Q: A leucine on one of the target's helices lies among side chains from both antibody chains. The target is a DUF3253 domain-containing protein from Hyphomicrobiales: MSENENDIEEVSDAPDPDLHQKIMQLARERGASKSLCPSEVARAIGGKDEKVWRQHMKPIRAQAVAMALAGEIEIRRKGKPVDPQDFKGVYRITLPSSNS

The starting binder is this Fv: VH: QVQLVQSGAEVKKPGSSVKVSCKASGGNFDKLILGWVRQAPGQGLEWVGSVFPYKGVTNYARKFQGRVTITADKSSNIAYMELTSLRFEDTAVYYCARIRYYIRLSDDTTVDLFIDVWGQGTTVTVSS VL: QSALTQPPSASGSPGQSVTISCTGTYNEGEKIFNVSWYQQHAGKVPKLMIFESNRLPSGVPDRFSGSKSGNTASLTVSGLQAEDEADYYCSSFAYKLREHVFGGGTKLTVL

How should I read the steps?

A: Every structure here, and every rise, fall or tie in affinity, is computed rather than measured. Each step is compared with the baseline, the best design so far. Binder residues are marked VH or VL and numbered sequentially along each chain. Unmarked residues, such as that leucine, L69, are the target's.

Q: What does VH V111I do in CDR-H3?

A: Predicted affinity decreases. The valine rests against V65 and Q85, while the variant has no reliable pose. One extra carbon may crowd this spot.

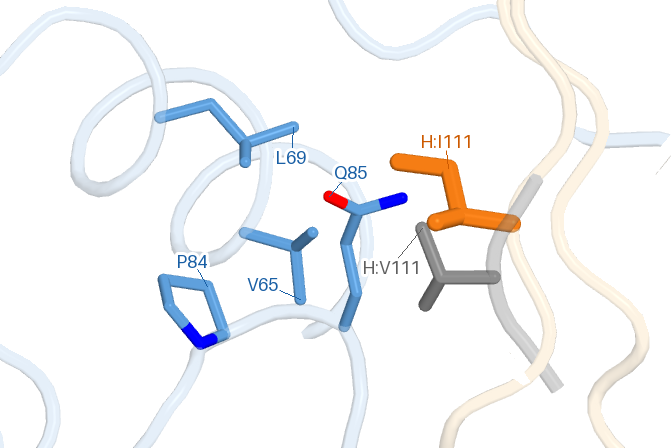
VH V111I near V65, L69, P84 and Q85, with the old side chain gray, the new one orange and target residues blue. These views use one predicted model apiece and draw its polar contacts as dashes; only those that persist from model to model count as bonds in the text.

Q: And VH Y54N with VL F93N?

A: Predicted affinity decreases, and the binding pose is uncertain. VH Y54, in CDR-H2, touches P17 and H20 and hydrogen-bonds to the P17 backbone. VL F93, in CDR-L3, meets L69 and Q85. Small, polar asparagines probably cover these surfaces poorly, though either substitution could be responsible.

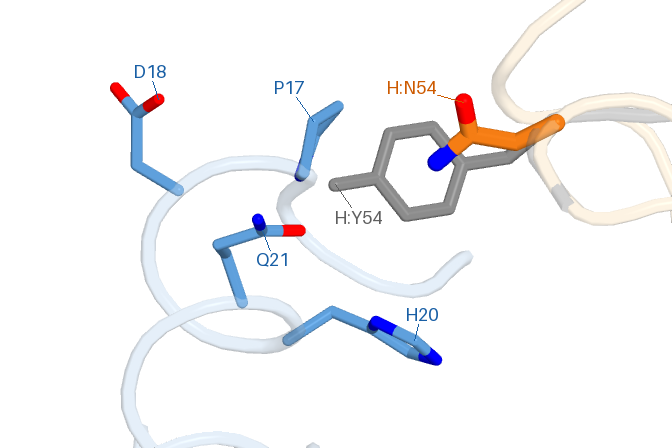
VH Y54N, overlaid on the baseline pose, near P17, D18, H20 and Q21.

Q: What about VH F52Y with VL S58T?

A: Predicted affinity is essentially unchanged, although the pose shifts. Either ring at VH 52 lies against P15, and neither residue at VL 58 keeps hold of the target.

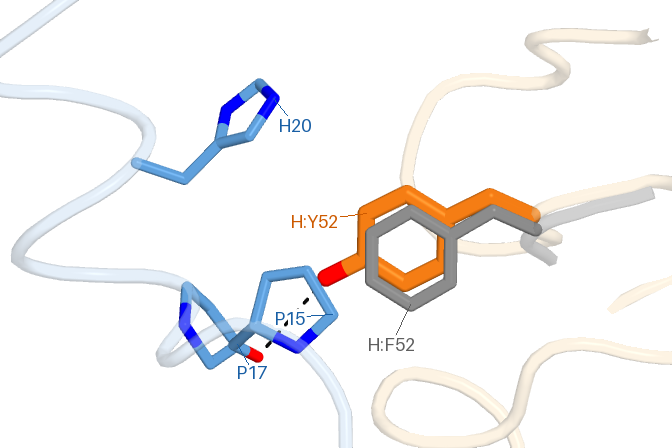
VH F52Y near P15, P17 and H20.

Q: How does VL R55Y fare in CDR-L2?

A: Predicted affinity decreases. The arginine has no lasting target contact and the variant cannot be placed with confidence, so contacts do not explain this.

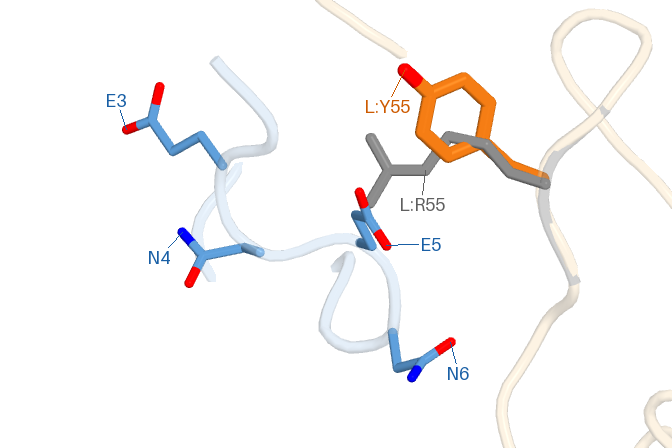
VL R55Y, overlaid on the baseline pose, near E3, N4, E5 and N6.

Q: And VL Y95I in CDR-L3?

A: It decreases predicted affinity and leaves the pose in doubt. The tyrosine spans L69, D83 and P84, which a shorter, branched side chain probably cannot do.

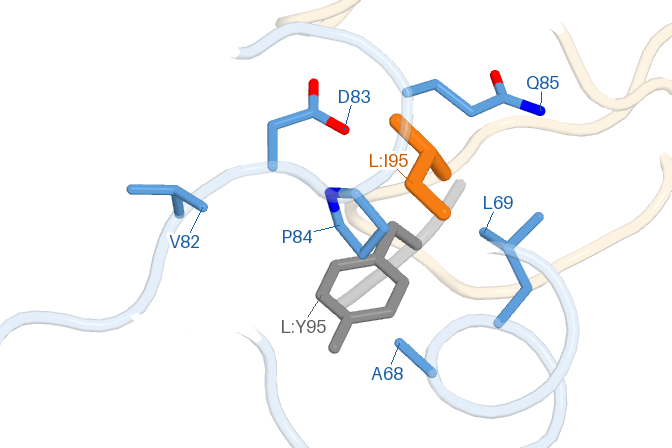
VL Y95I near A68, L69 and V82 through Q85.

Q: What happens with VH Y101L in CDR-H3?

A: Predicted affinity increases sharply, making this the baseline. The tyrosine touches D13, A66 and L69; leucine keeps the last two and meets V11. Nearby, VH F52 reaches A70, VH Y102 reaches E10 and VH I103 reaches V65. A compact aliphatic side chain seems to fit this nonpolar helix face better, letting its neighbours settle in.

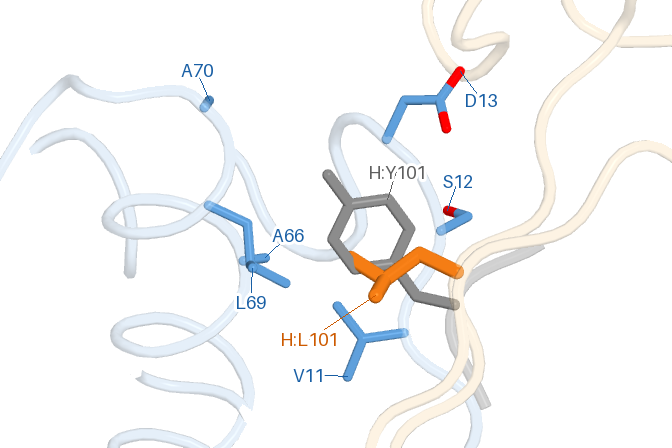
VH Y101L near V11, S12, D13, A66, L69 and A70.

Q: What about VL R98G in CDR-L3?

A: Predicted affinity decreases. The arginine only grazes A68, L69 and G71, and glycine makes no lasting contact. That small loss may matter, or glycine may loosen the loop.

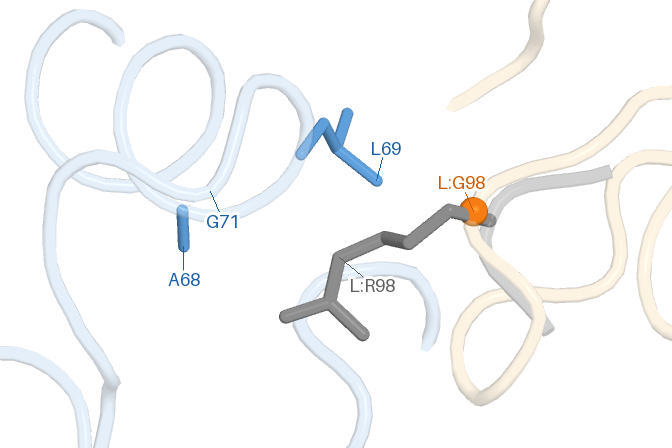
VL R98G near A68, L69 and G71.

Q: And VL F93W?

A: There is a large decrease in predicted affinity. Phenylalanine touches L69 and Q85, with a backbone hydrogen bond to Q85; tryptophan retains only L69. Despite gains elsewhere, VH L101 loses L69 and VH F52 loses A70, suggesting that the bigger ring pushes its neighbours off the helix.

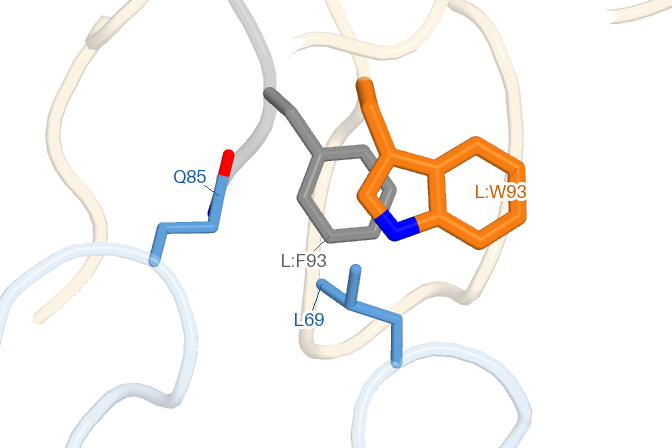
VL F93W beside L69 and Q85.

Q: What do VH F52Y and VH K55Y do together in CDR-H2?

A: Predicted affinity increases, and both join the baseline. VH 52 stays on A70. The lysine at VH 55 touches only H20, whereas tyrosine adds P15, M67, A70 and E72 and hydrogen-bonds to Q63. VH Y54 also gains P15. A broad ring with a polar tip plausibly suits this mixed surface, although VH K55Y is not tested alone.

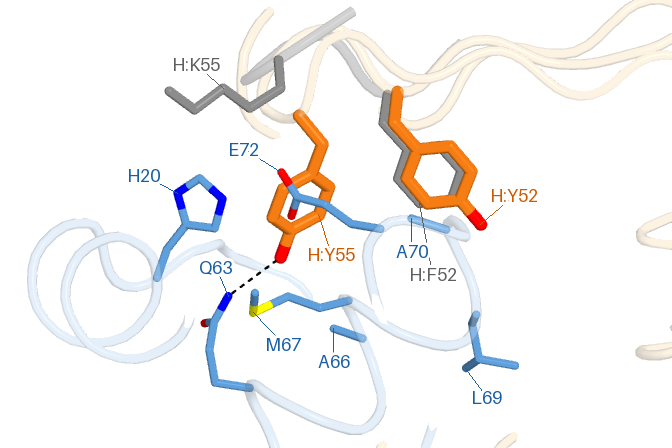
VH K55Y and VH F52Y near H20, Q63, A66, M67, L69, A70 and E72.

Q: How about VH R98V, at the base of CDR-H3?

A: Predicted affinity holds level. Neither side chain engages the target consistently, and the baseline stays.

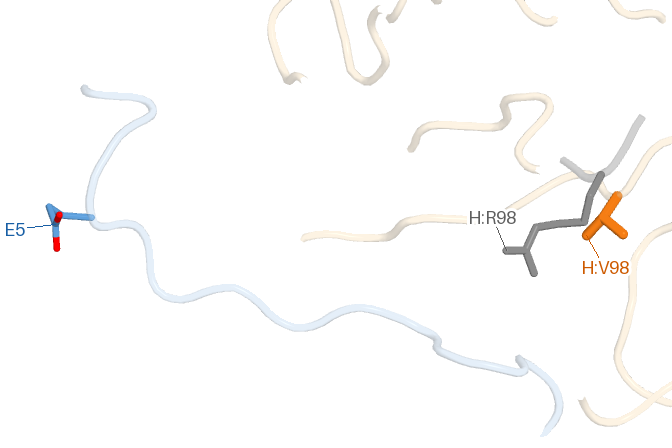
VH R98V with E5.

Q: And VH Y52L with VL F93I?

A: Predicted affinity decreases steeply. VH 52 trades A70 for P15, and VL 93 still touches L69 and Q85 but loses its backbone hydrogen bond. VH Y55 also loses its bond to Q63, and VH L113 leaves L69. The rings may brace the surrounding contacts, but their shares cannot be separated.

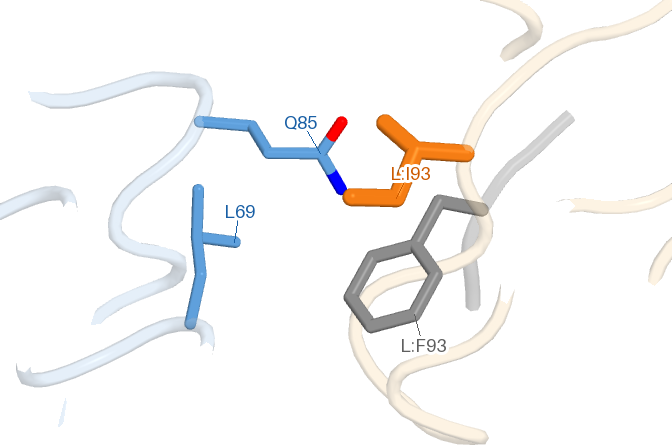
VL F93I beside L69 and Q85.

Q: What does VH R98N do?

A: Predicted affinity stays about the same. Asparagine likewise has no regular target contact. The salt bridge from VH R100 to D13 disappears, apparently at little cost.

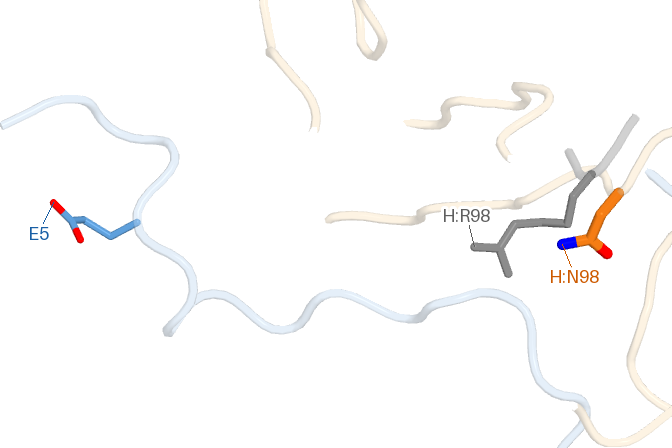
VH R98N with E5.

Q: What about VH L101H with VH I103F?

A: The pair decreases predicted affinity. Histidine keeps A66 and L69 but drops D13, which the leucine touches in this baseline. Phenylalanine keeps A62 but drops V65. Further along, VH D108 exchanges its K88 salt bridge for contact with R61, and VH T109 loses its hydrogen bond to R61. One or both rings may fit the helix less snugly than aliphatic side chains.

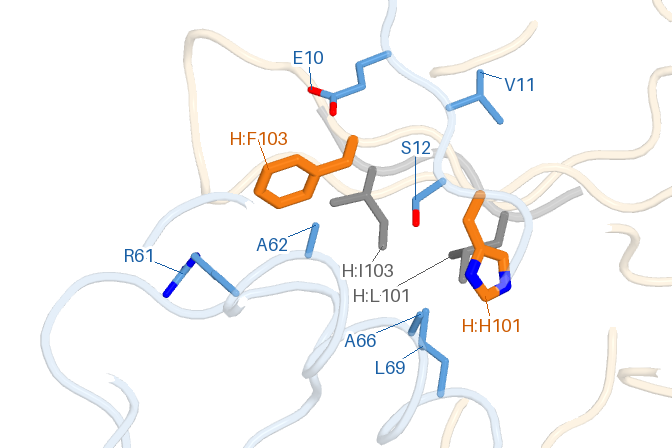
VH L101H and VH I103F near E10, V11, S12, R61, A62, A66 and L69.

Q: And VH Y55R with VH L113E?

A: Predicted affinity decreases. Arginine forms a salt bridge with E72 and keeps H20, but gives up P15, M67, A70 and the Q63 hydrogen bond. Glutamate only brushes L69, where leucine sits firmly, and VL F93 loses Q85. Contacts gained elsewhere do not compensate. Either charge could be a poor replacement for nonpolar packing.

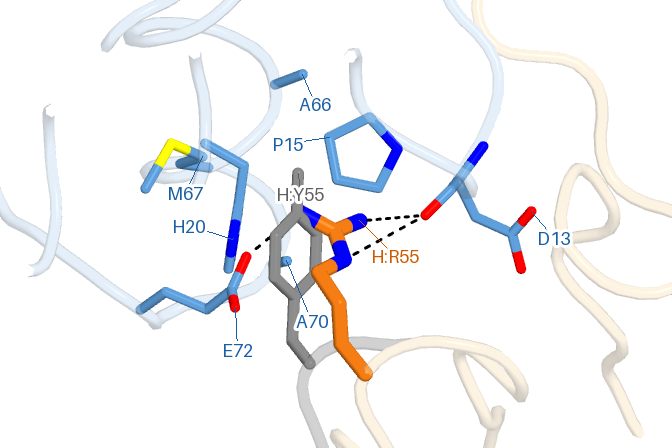
VH Y55R near D13, P15, H20, A66, M67, A70 and E72.

Q: How does VL F33K fare in CDR-L1?

A: Predicted affinity shows no clear change. Lysine meets D83, Q85 and D86 just as phenylalanine does, with no salt bridge to either aspartate. VH Y54 gains a hydrogen bond to H20, but the baseline stands.

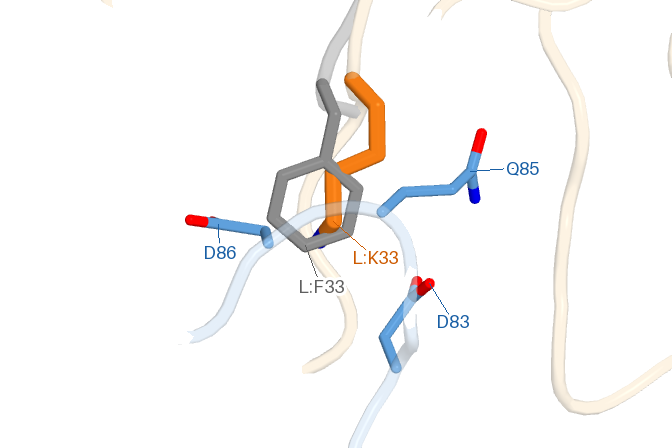
VL F33K near D83, Q85 and D86.

Q: And VH V111A?

A: Predicted affinity increases, so alanine enters the baseline. The valine leans on Q85, whereas alanine makes a backbone-to-backbone hydrogen bond with it. A smaller side chain probably lets the main chains approach, which also fits the decrease with isoleucine.

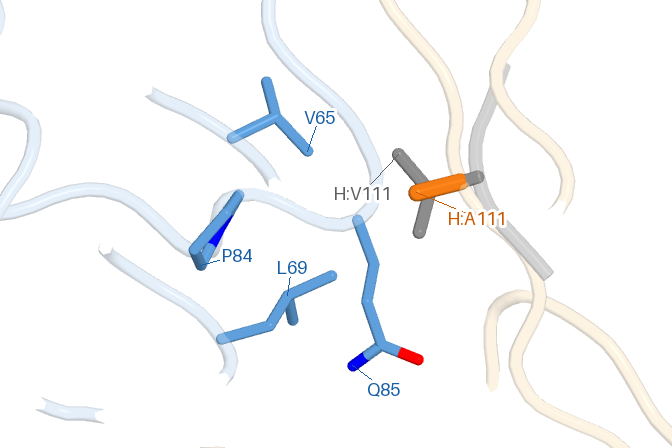
VH V111A near V65, L69, P84 and Q85.

Q: What does VL F33K do on this baseline?

A: Again, predicted affinity is level. The same three contacts persist, and added hydrogen bonds from VH Y54 to H20 and the VH L105 backbone to R61 bring no clear benefit. Phenylalanine stays.

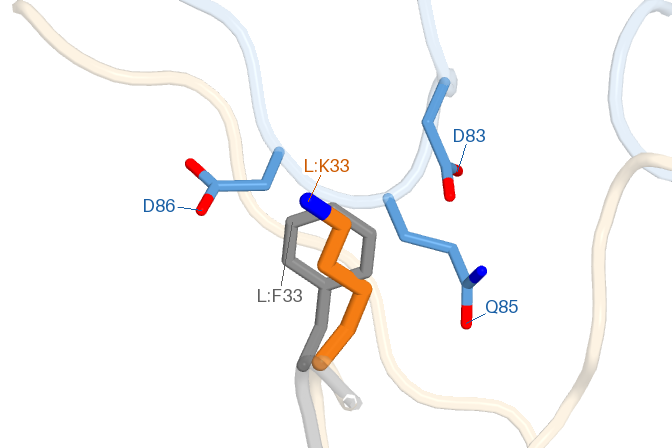
VL F33K beside D83, Q85 and D86.

Q: What about VL A94I with VL Y95F?

A: The effect on predicted affinity is neutral, so neither is kept. VL 94 has no stable target contact either way. Phenylalanine at VL 95 keeps L69, D83 and P84 and adds A68, suggesting that the ring matters more than the hydroxyl. Elsewhere, VH Y54 bonds to H20, while VL F93 loses packing against L69 and Q85 and VH V57 leaves E72.

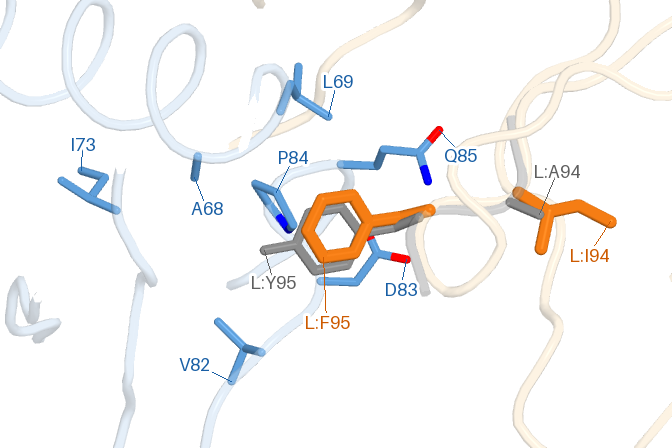
VL A94I and VL Y95F near A68, L69, I73 and V82 through Q85.

Q: Which design is best overall?

A: The one carrying VH F52Y, K55Y, Y101L and V111A, with VL unchanged. Its predicted affinity is far above the start's, and its modelled interface is confident: VH: QVQLVQSGAEVKKPGSSVKVSCKASGGNFDKLILGWVRQAPGQGLEWVGSVYPYYGVTNYARKFQGRVTITADKSSNIAYMELTSLRFEDTAVYYCARIRLYIRLSDDTTADLFIDVWGQGTTVTVSS VL: QSALTQPPSASGSPGQSVTISCTGTYNEGEKIFNVSWYQQHAGKVPKLMIFESNRLPSGVPDRFSGSKSGNTASLTVSGLQAEDEADYYCSSFAYKLREHVFGGGTKLTVL

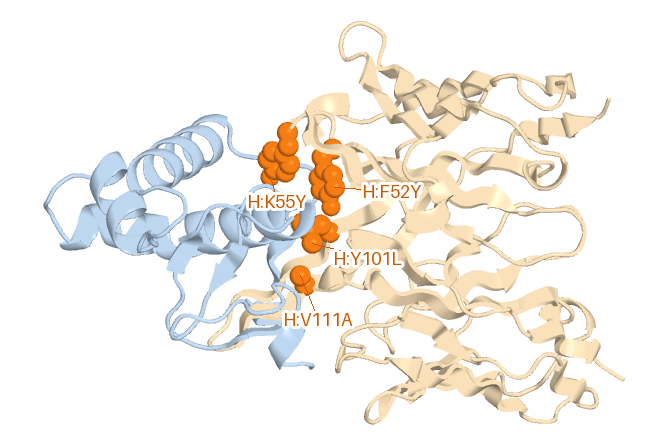
The final complex, with the target pale blue, the binder pale orange and the changed side chains as orange spheres.

Q: So what does this target want from a binder?

A: The predictions favor close nonpolar cover of the helix around L69: leucine at VH 101, the retained VH I103 and VH L113, phenylalanine at VL 93 and a ring at VL 95. In CDR-H2 they favor aromatics, with VH Y52 on A70, VH Y54 over P15, P17 and H20, and VH Y55 reaching M67 and Q63. A small residue at VH 111 allows backbone pairing with Q85, while VH T109 holds R61 and F87.

They disfavor extra bulk at VH 111 or VL 93, isoleucine at VL 95, and replacing VL R55 with tyrosine or VL R98 with glycine. Paired substitutions also caution against removing interface rings, putting rings at VH 101 and VH 103, or adding charge at VH 55 and VH 113. VH 98 and VL 33 tolerate the substitutions tried, without predicted gain.